Variants of an antibody Fv against ribosomal silencing factor RsfS

The binder covers a surface of Pasteurellaceae RsfS where largely hydrophobic strands meet a helical stretch near the C-terminus, bordered by a serine-containing loop and several charged side chains. The binder is an antibody Fv. Its residues are marked heavy or light, unmarked residues are the target's, and numbering is sequential along each chain. All structures and binding effects here are computed predictions, not experimental measurements.

Target: MRERNVEQNLVEFLTKTLDDLKAQDILAIDVKGKSSITDTMILATGTSSRHVASTAERLITEAKQAGFEVFGDEGKAVADWIVVDFGQAIVHLLQSDSREMYQLEKLWA

Starting design: VH: EVTLKESGPALVKPTQTLTLTCTFSGFSLASLRVLVGWIRQPPGKALEWLANIVLDVFHGYNPSLKNRLTISKDTSKNQVVLTMTNMDPVDTATYYCARVDPREGLVWGQGTMVTVSS VL: DIQMTQSPSSLSASVGDRVTITCLASEDINNKLAWYQQKPGKAPKLLIYAADNLGSGVPSRFSGSGSGTDYTLTISSLQPEDFATYYCQQYDDLPWTFGGGTKVEIK

Predicted starting complex, target first:
Amino acid sequence: MRERNVEQNLVEFLTKTLDDLKAQDILAIDVKGKSSITDTMILATGTSSRHVASTAERLITEAKQAGFEVFGDEGKAVADWIVVDFGQAIVHLLQSDSREMYQLEKLWA
Amino acid sequence: EVTLKESGPALVKPTQTLTLTCTFSGFSLASLRVLVGWIRQPPGKALEWLANIVLDVFHGYNPSLKNRLTISKDTSKNQVVLTMTNMDPVDTATYYCARVDPREGLVWGQGTMVTVSS
Amino acid sequence: DIQMTQSPSSLSASVGDRVTITCLASEDINNKLAWYQQKPGKAPKLLIYAADNLGSGVPSRFSGSGSGTDYTLTISSLQPEDFATYYCQQYDDLPWTFGGGTKVEIK
Repeated sequence: MRERNVEQNLVEFLTKTLDDLKAQDILAIDVKGKSSITDTMILATGTSSRHVASTAERLITEAKQAGFEVFGDEGKAVADWIVVDFGQAIVHLLQSDSREMYQLEKLWA
Repeated sequence: EVTLKESGPALVKPTQTLTLTCTFSGFSLASLRVLVGWIRQPPGKALEWLANIVLDVFHGYNPSLKNRLTISKDTSKNQVVLTMTNMDPVDTATYYCARVDPREGLVWGQGTMVTVSS
Repeated sequence: DIQMTQSPSSLSASVGDRVTITCLASEDINNKLAWYQQKPGKAPKLLIYAADNLGSGVPSRFSGSGSGTDYTLTISSLQPEDFATYYCQQYDDLPWTFGGGTKVEIK
């Protein structure tokens, strides 16, 4: 199986799952060739810290059930910005205030 | 708990390239959710934002200085590096690195004074 | 770029005075405004974020208010440790920009 097809399946799965969990402003950014840590960054917004936390937990559970490896997560205690590392993709789940403060998509020129 | 320390030359000659390093203690830059910035303050003047970096690819620069600045992250040394080309006496300032925290705003290093003169 | 106009540039006050400092943005910054205190030779310290939220460990005599383009920092009863320079900063859009500062001096 080509590495690109595995990445596309992962990104499609994550994007669909985030949408099903009612995350907003979902954006996938291709960072292949520019990042040393992943191939795709996926940004998504939760409506509250509870929504961010529950979405991250559900995303991890559903990804594992679908056969995707989860390499780690960070930020669940406060849940203003949770990061989940899937290897070829990293999901950044942010509360709307944090999404606006960090402006991650604007830092990607 | 988390501390930042700036280091670099105290004196730079005009036209030279300045390299500044921000070293983190009590926190690893291998973390996936760290935003670091650089800000400067000329003596007795206002603060001026220079650059930000998140991870290793999300970076932004002050548009008035964009052609002179490069920001990078070296996770093996737990450092963020700023380079600024073609230094001029007007660039004399205290240079700060800062970590962005959504509840604390900018959490600042101690600053390092850089003087640009012949 | 979003211009931040801070006033006054300096003021003299006595301990116990109520002090107000204003910051005007050149466009709506949607309450994405921070206030910092800076003492000589020190890095700035956060006082207020999101226009009116008190930073961690900041005394309750500090407060922020405003919306849109007009923002105010208030010190309800000035203390000896409050003599410093104060800066506003917008973080609504890049580049992040700061006001020119307000130096609060002892009368």

The starting design is the first incumbent. Its CDR-H1 lies over the target strands around W81 and V83, CDR-H2 reaches from S35 to W108, and CDR-H3 and the light chain meet the region around M101. Each variant is built on the incumbent and compared with it.

Heavy D56->T is predicted to be unfavorable for binding. The CDR-H2 aspartate hydrogen bonds to target S35 and S36 and to the S36 backbone. The threonine variant cannot be placed reliably, so its contacts are unknown, though losing a carboxylate suited to these donors is a plausible cost.

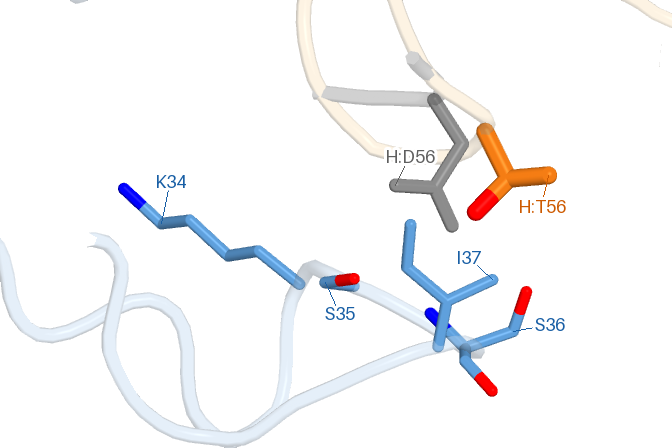
Heavy D56->T laid onto the earlier pose near target K34, S35, S36 and I37, with the old side chain gray, the new one orange and target residues blue. Dashes in these pictures mark polar contacts in a single prediction; the text counts only contacts that most of the models share.

Computationally, the variant carrying heavy S31->R binds comparably to the incumbent, which stays. The CDR-H1 serine hydrogen bonds to target E74, while arginine rests against E74 and forms a salt bridge. The charge pair may only repay the cost of desolvating and ordering a long side chain.

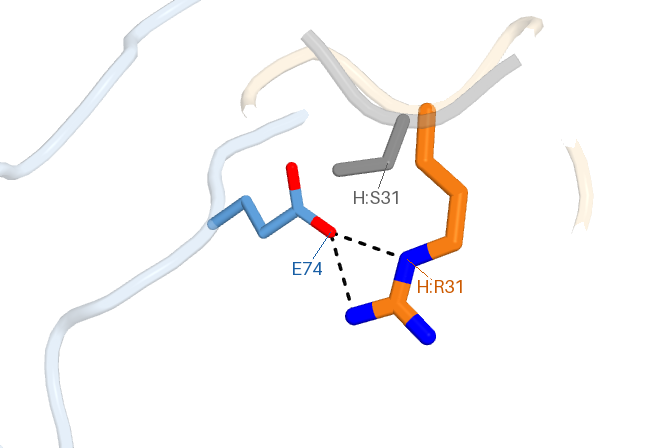
Heavy S31->R beside target E74.

Following heavy L35->M, the binder is expected to bind far more tightly. Both side chains at this CDR-H1 position touch target Y102. The gains lie nearby: heavy R33 hydrogen bonds to the W81 backbone, and heavy N52 meets L107. Flexible, unbranched methionine may let its neighbors settle closer to the target. This variant becomes the incumbent.

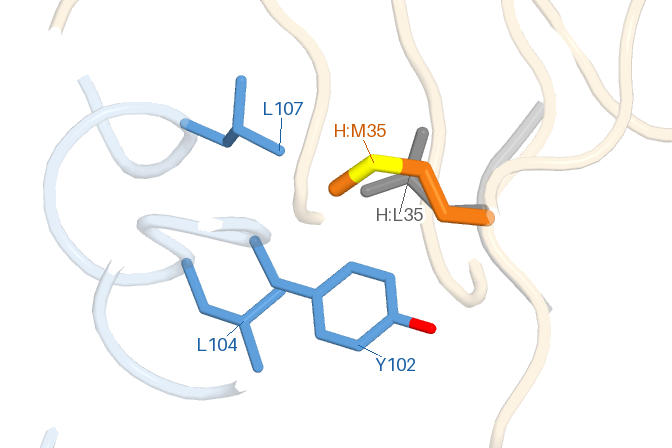
Heavy L35->M with target Y102, L104 and L107.

For heavy D56->G, the predicted effect is strongly unfavorable. Glycine keeps none of the aspartate's bonds to S35 and S36, and heavy V57 loses W108. New contacts elsewhere, including heavy F58 on V31, do not compensate. The carboxylate probably anchors CDR-H2, and glycine may also loosen the backbone.

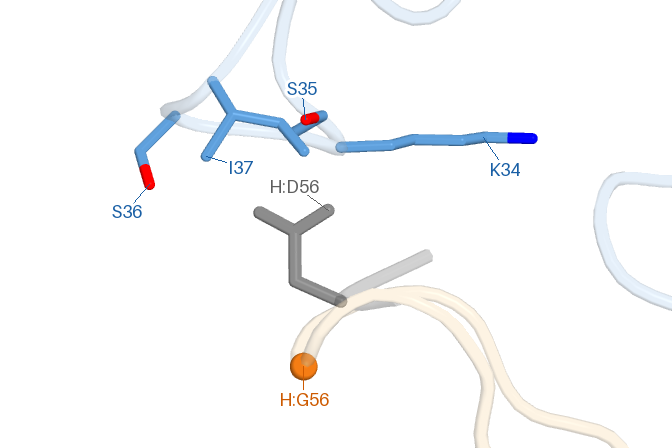
Heavy D56->G with target K34, S35, S36 and I37.

In the model, the variant carrying light W96->F binds less well than the incumbent. The CDR-L3 tryptophan only grazes target M101, whereas phenylalanine packs against it. However, heavy L32 loses its packing with E74 and D85, and heavy N52 leaves L107. The larger ring may help hold the two variable domains in register.

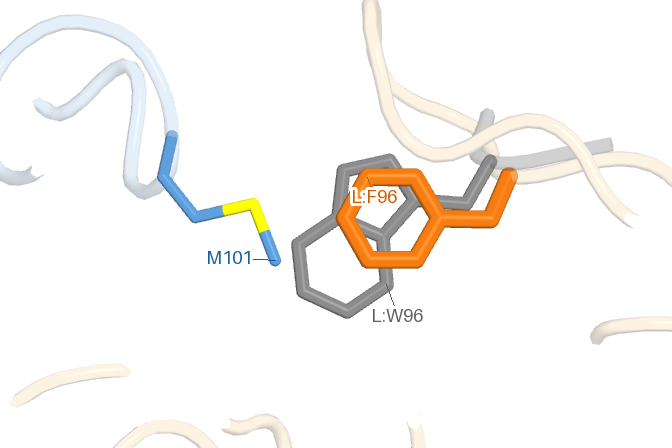
Light W96->F beside target M101.

With heavy D56->E, the binder is expected to bind less tightly. Glutamate keeps the hydrogen bonds to S36 and its backbone but gives up S35, and heavy L55 loses I37. Charge alone seems insufficient: the shorter reach of aspartate apparently lets it engage both serines.

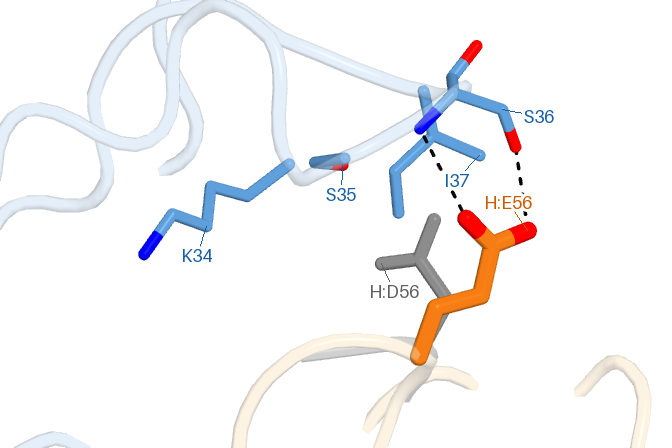
Heavy D56->E with target K34, S35, S36 and I37.

Heavy F58->D has a strongly unfavorable computed effect. This CDR-H2 phenylalanine sits among target I29, M41, L104, L107 and W108. Aspartate retains only W108, through packing and a hydrogen bond. It likely leaves a hydrophobic pocket underfilled while placing a charge where water is scarce.

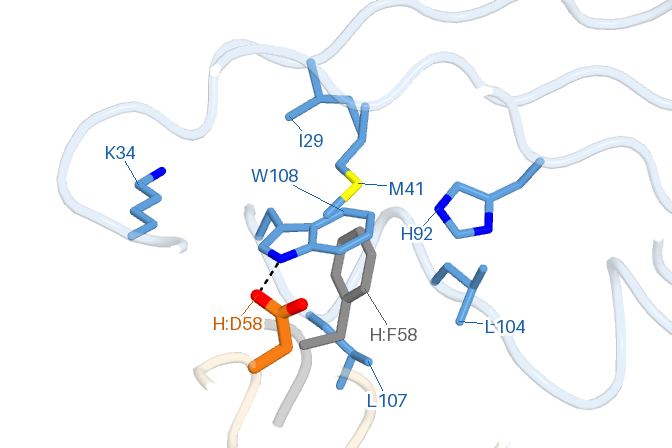
Heavy F58->D with target residues including I29, M41, L104, L107 and W108.

Computationally, the variant carrying heavy H59->K binds better than the incumbent and replaces it. Histidine and lysine make the same backbone-to-backbone hydrogen bond from CDR-H2 to target L107, so the contacts do not explain the gain. Heavy M35 and heavy K59 both go forward.

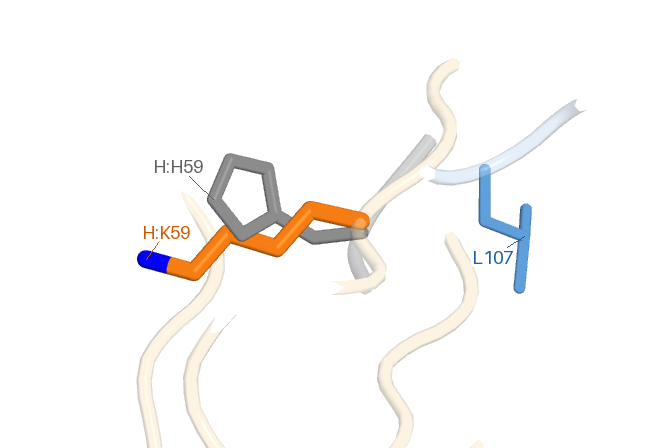
Heavy H59->K beside target L107.

Following heavy V54->F, predicted binding is far weaker. The CDR-H2 valine touches W81 and L104, and phenylalanine adds M41 and H92. Meanwhile heavy L55 loses M41 and heavy F58 loses L104. The ring seems to win its extra contacts by crowding out neighbors that already fit.

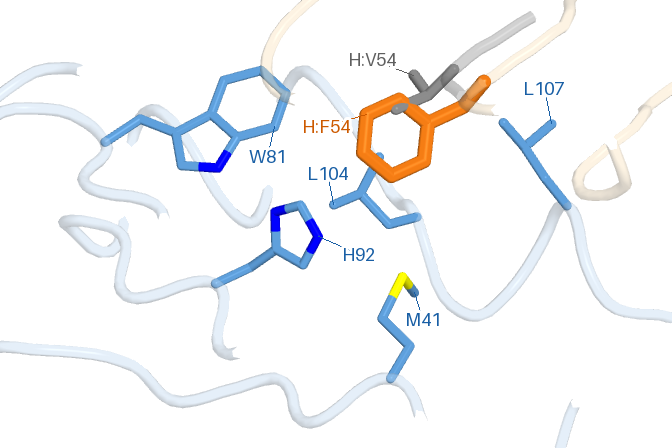
Heavy V54->F with target M41, W81, H92, L104 and L107.

For heavy F58->V, the modelled effect is strongly unfavorable. Valine merely brushes L107 and reaches none of the rest of the pocket. The backbone bond from heavy K59 to L107 and the salt bridge from heavy R33 to D80 also disappear. Hydrophobic character without enough bulk appears unable to hold the pose.

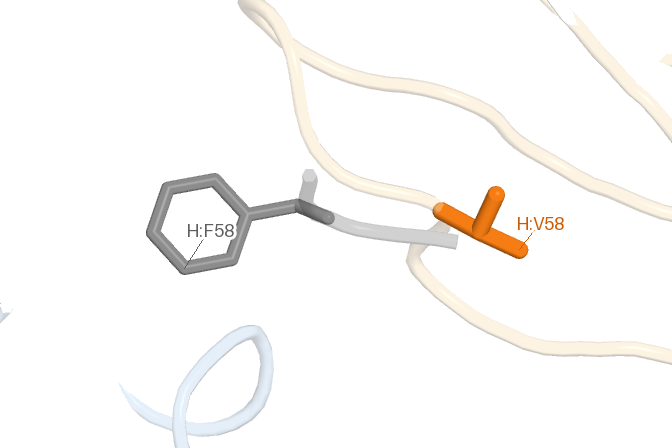
Heavy F58->V with the old binder laid onto the new pose and no target residue near enough to draw.

In the model, the variant carrying heavy V100->T/light K32->N binds far worse than the incumbent. In CDR-H3, threonine still contacts M101 and Y102 but lacks the valine's backbone hydrogen bond to Y102. In CDR-L1, asparagine replaces the lysine's packing and salt bridge at target E100 with a hydrogen bond. Either a hydroxyl on a nonpolar patch or the lost charge pair could be costly, and this variant cannot separate them.

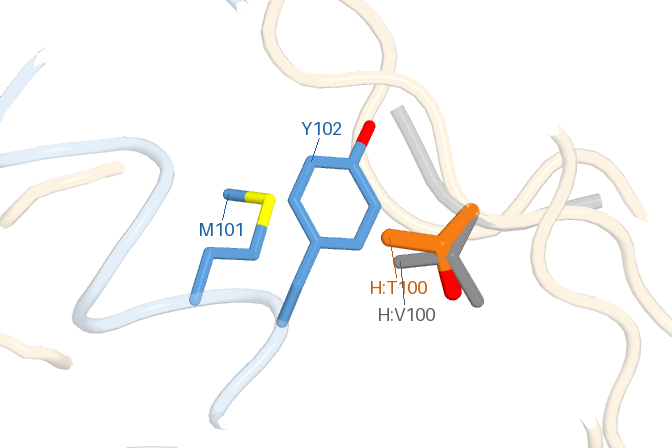
Heavy V100->T with target M101 and Y102.

After light Y91->L, the binder is expected to hold the target less tightly. The CDR-L3 tyrosine lies against M101, while leucine finds no lasting contact. Heavy R103 gains bonds to D80 and S98, but heavy M35 loses Y102 and heavy F58 loses I29. The aromatic ring may help seat the Fv on the helix.

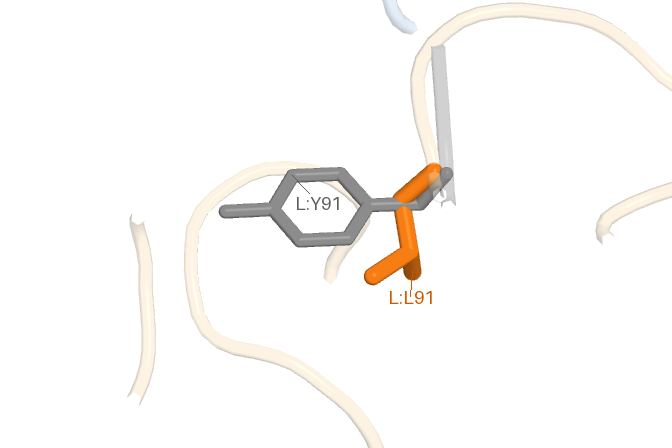
Light Y91->L with the old binder laid onto the new pose and no target residue within drawing range.

Heavy V100->K is predicted to be strongly unfavorable. Lysine keeps contact with M101 and Y102, but the backbone hydrogen bond to Y102 goes, as does the packing of heavy P102 against that tyrosine. The site seems to prefer a compact nonpolar residue, a reading that also fits the threonine variant.

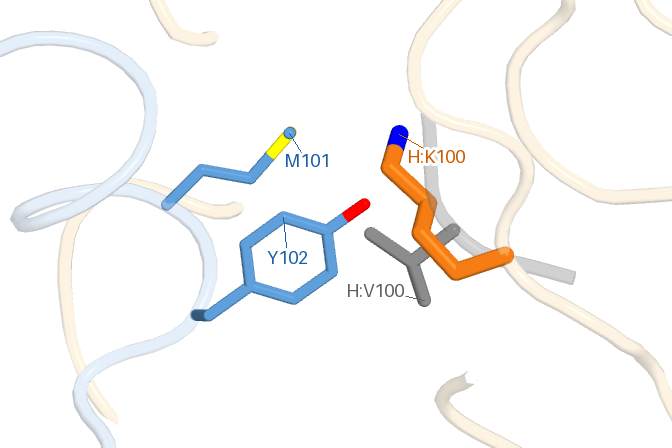
Heavy V100->K with target M101 and Y102.

Computationally, the variant carrying heavy F58->I binds far less well than the incumbent. Isoleucine reaches M41, L107 and W108 but misses I29 and L104, and heavy K59 again loses its backbone bond to L107. Alongside aspartate and valine, this suggests that the pocket needs the length and flat shape of an aromatic ring.

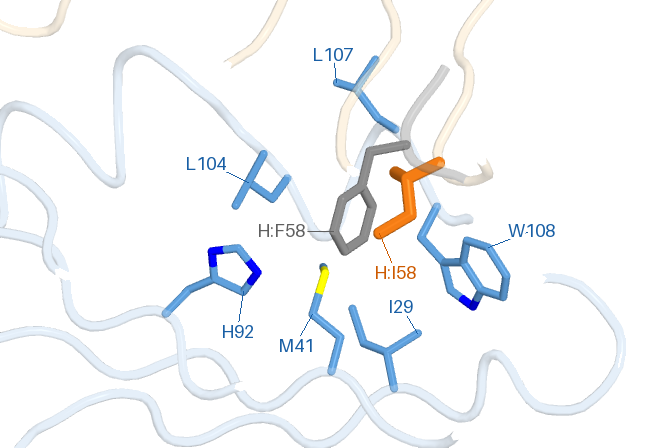
Heavy F58->I with target I29, M41, H92, L104, L107 and W108.

Following heavy V57->T/light D92->S, binding is expected to weaken. In CDR-H2, threonine keeps the valine's contacts with S35 and W108 but loses K34. In CDR-L3, serine preserves the backbone hydrogen bond to Q103, and light K32 gains a salt bridge to target D97. The lost packing may matter, but neither mutation is tested alone.

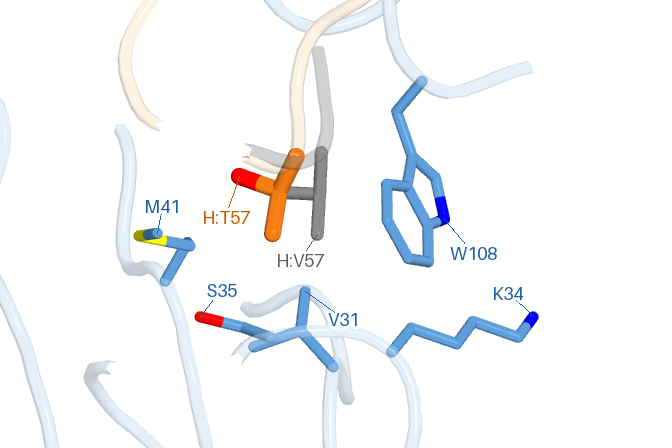
Heavy V57->T with target V31, K34, S35, M41 and W108.

For heavy L32->Y/heavy G105->L, the predicted effect is favorable, and both mutations are kept. The CDR-H1 tyrosine retains the leucine's backbone bond to E74 and its contacts with V83 and D85, and trades packing against E74 for I37 and I90. Heavy position 105, in CDR-H3, has no persistent target contact before or after. Heavy P102 gains M101, while heavy R33 loses V83 and heavy V100 loses its backbone bond to Y102, so that bond appears dispensable. Wider hydrophobic coverage by tyrosine is a plausible cause, but the new leucine could contribute by shaping CDR-H3.

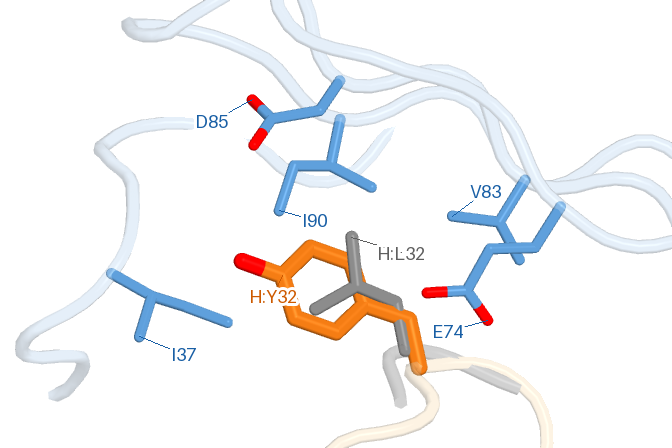
Heavy L32->Y with target I37, E74, V83, D85 and I90.

This variant is the best of the series. It carries heavy L32->Y/L35->M/H59->K/G105->L with an unchanged light chain. Its interface is modelled with confidence, and it is predicted to bind far better than the start.

Final design: VH: EVTLKESGPALVKPTQTLTLTCTFSGFSLASYRVMVGWIRQPPGKALEWLANIVLDVFKGYNPSLKNRLTISKDTSKNQVVLTMTNMDPVDTATYYCARVDPRELLVWGQGTMVTVSS VL: DIQMTQSPSSLSASVGDRVTITCLASEDINNKLAWYQQKPGKAPKLLIYAADNLGSGVPSRFSGSGSGTDYTLTISSLQPEDFATYYCQQYDDLPWTFGGGTKVEIK

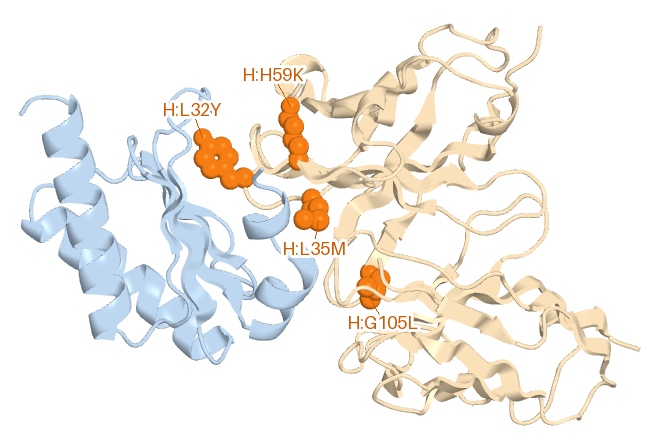
The whole final complex, with the target pale blue, the binder pale orange and side chains that differ from the start as orange spheres.

Against this surface, the predictions favor closely fitted hydrophobic side chains bordered by precise polar contacts. CDR-H2 carries much of the interface, with phenylalanine at heavy 58 in the pocket of I29, M41, L104, L107 and W108, a small valine at heavy 54 beside it, and aspartate at heavy 56 bonding to both S35 and S36. Around M101 and Y102, they favor flexible methionine at heavy 35, compact valine at heavy 100, tyrosine at light 91 and tryptophan at light 96. Lysine at heavy 59 is favored for no visible reason, and tyrosine at heavy 32 is supported only together with leucine at heavy 105. Heavy 31 accepts either serine or arginine opposite E74.

The predictions disfavor smaller, nonaromatic residues at heavy 58, a bulky ring at heavy 54, lengthening or removing the carboxylate at heavy 56, and a long charged side chain at heavy 100. A residue that touches more of the target can still lower predicted affinity when its neighbors lose their own contacts.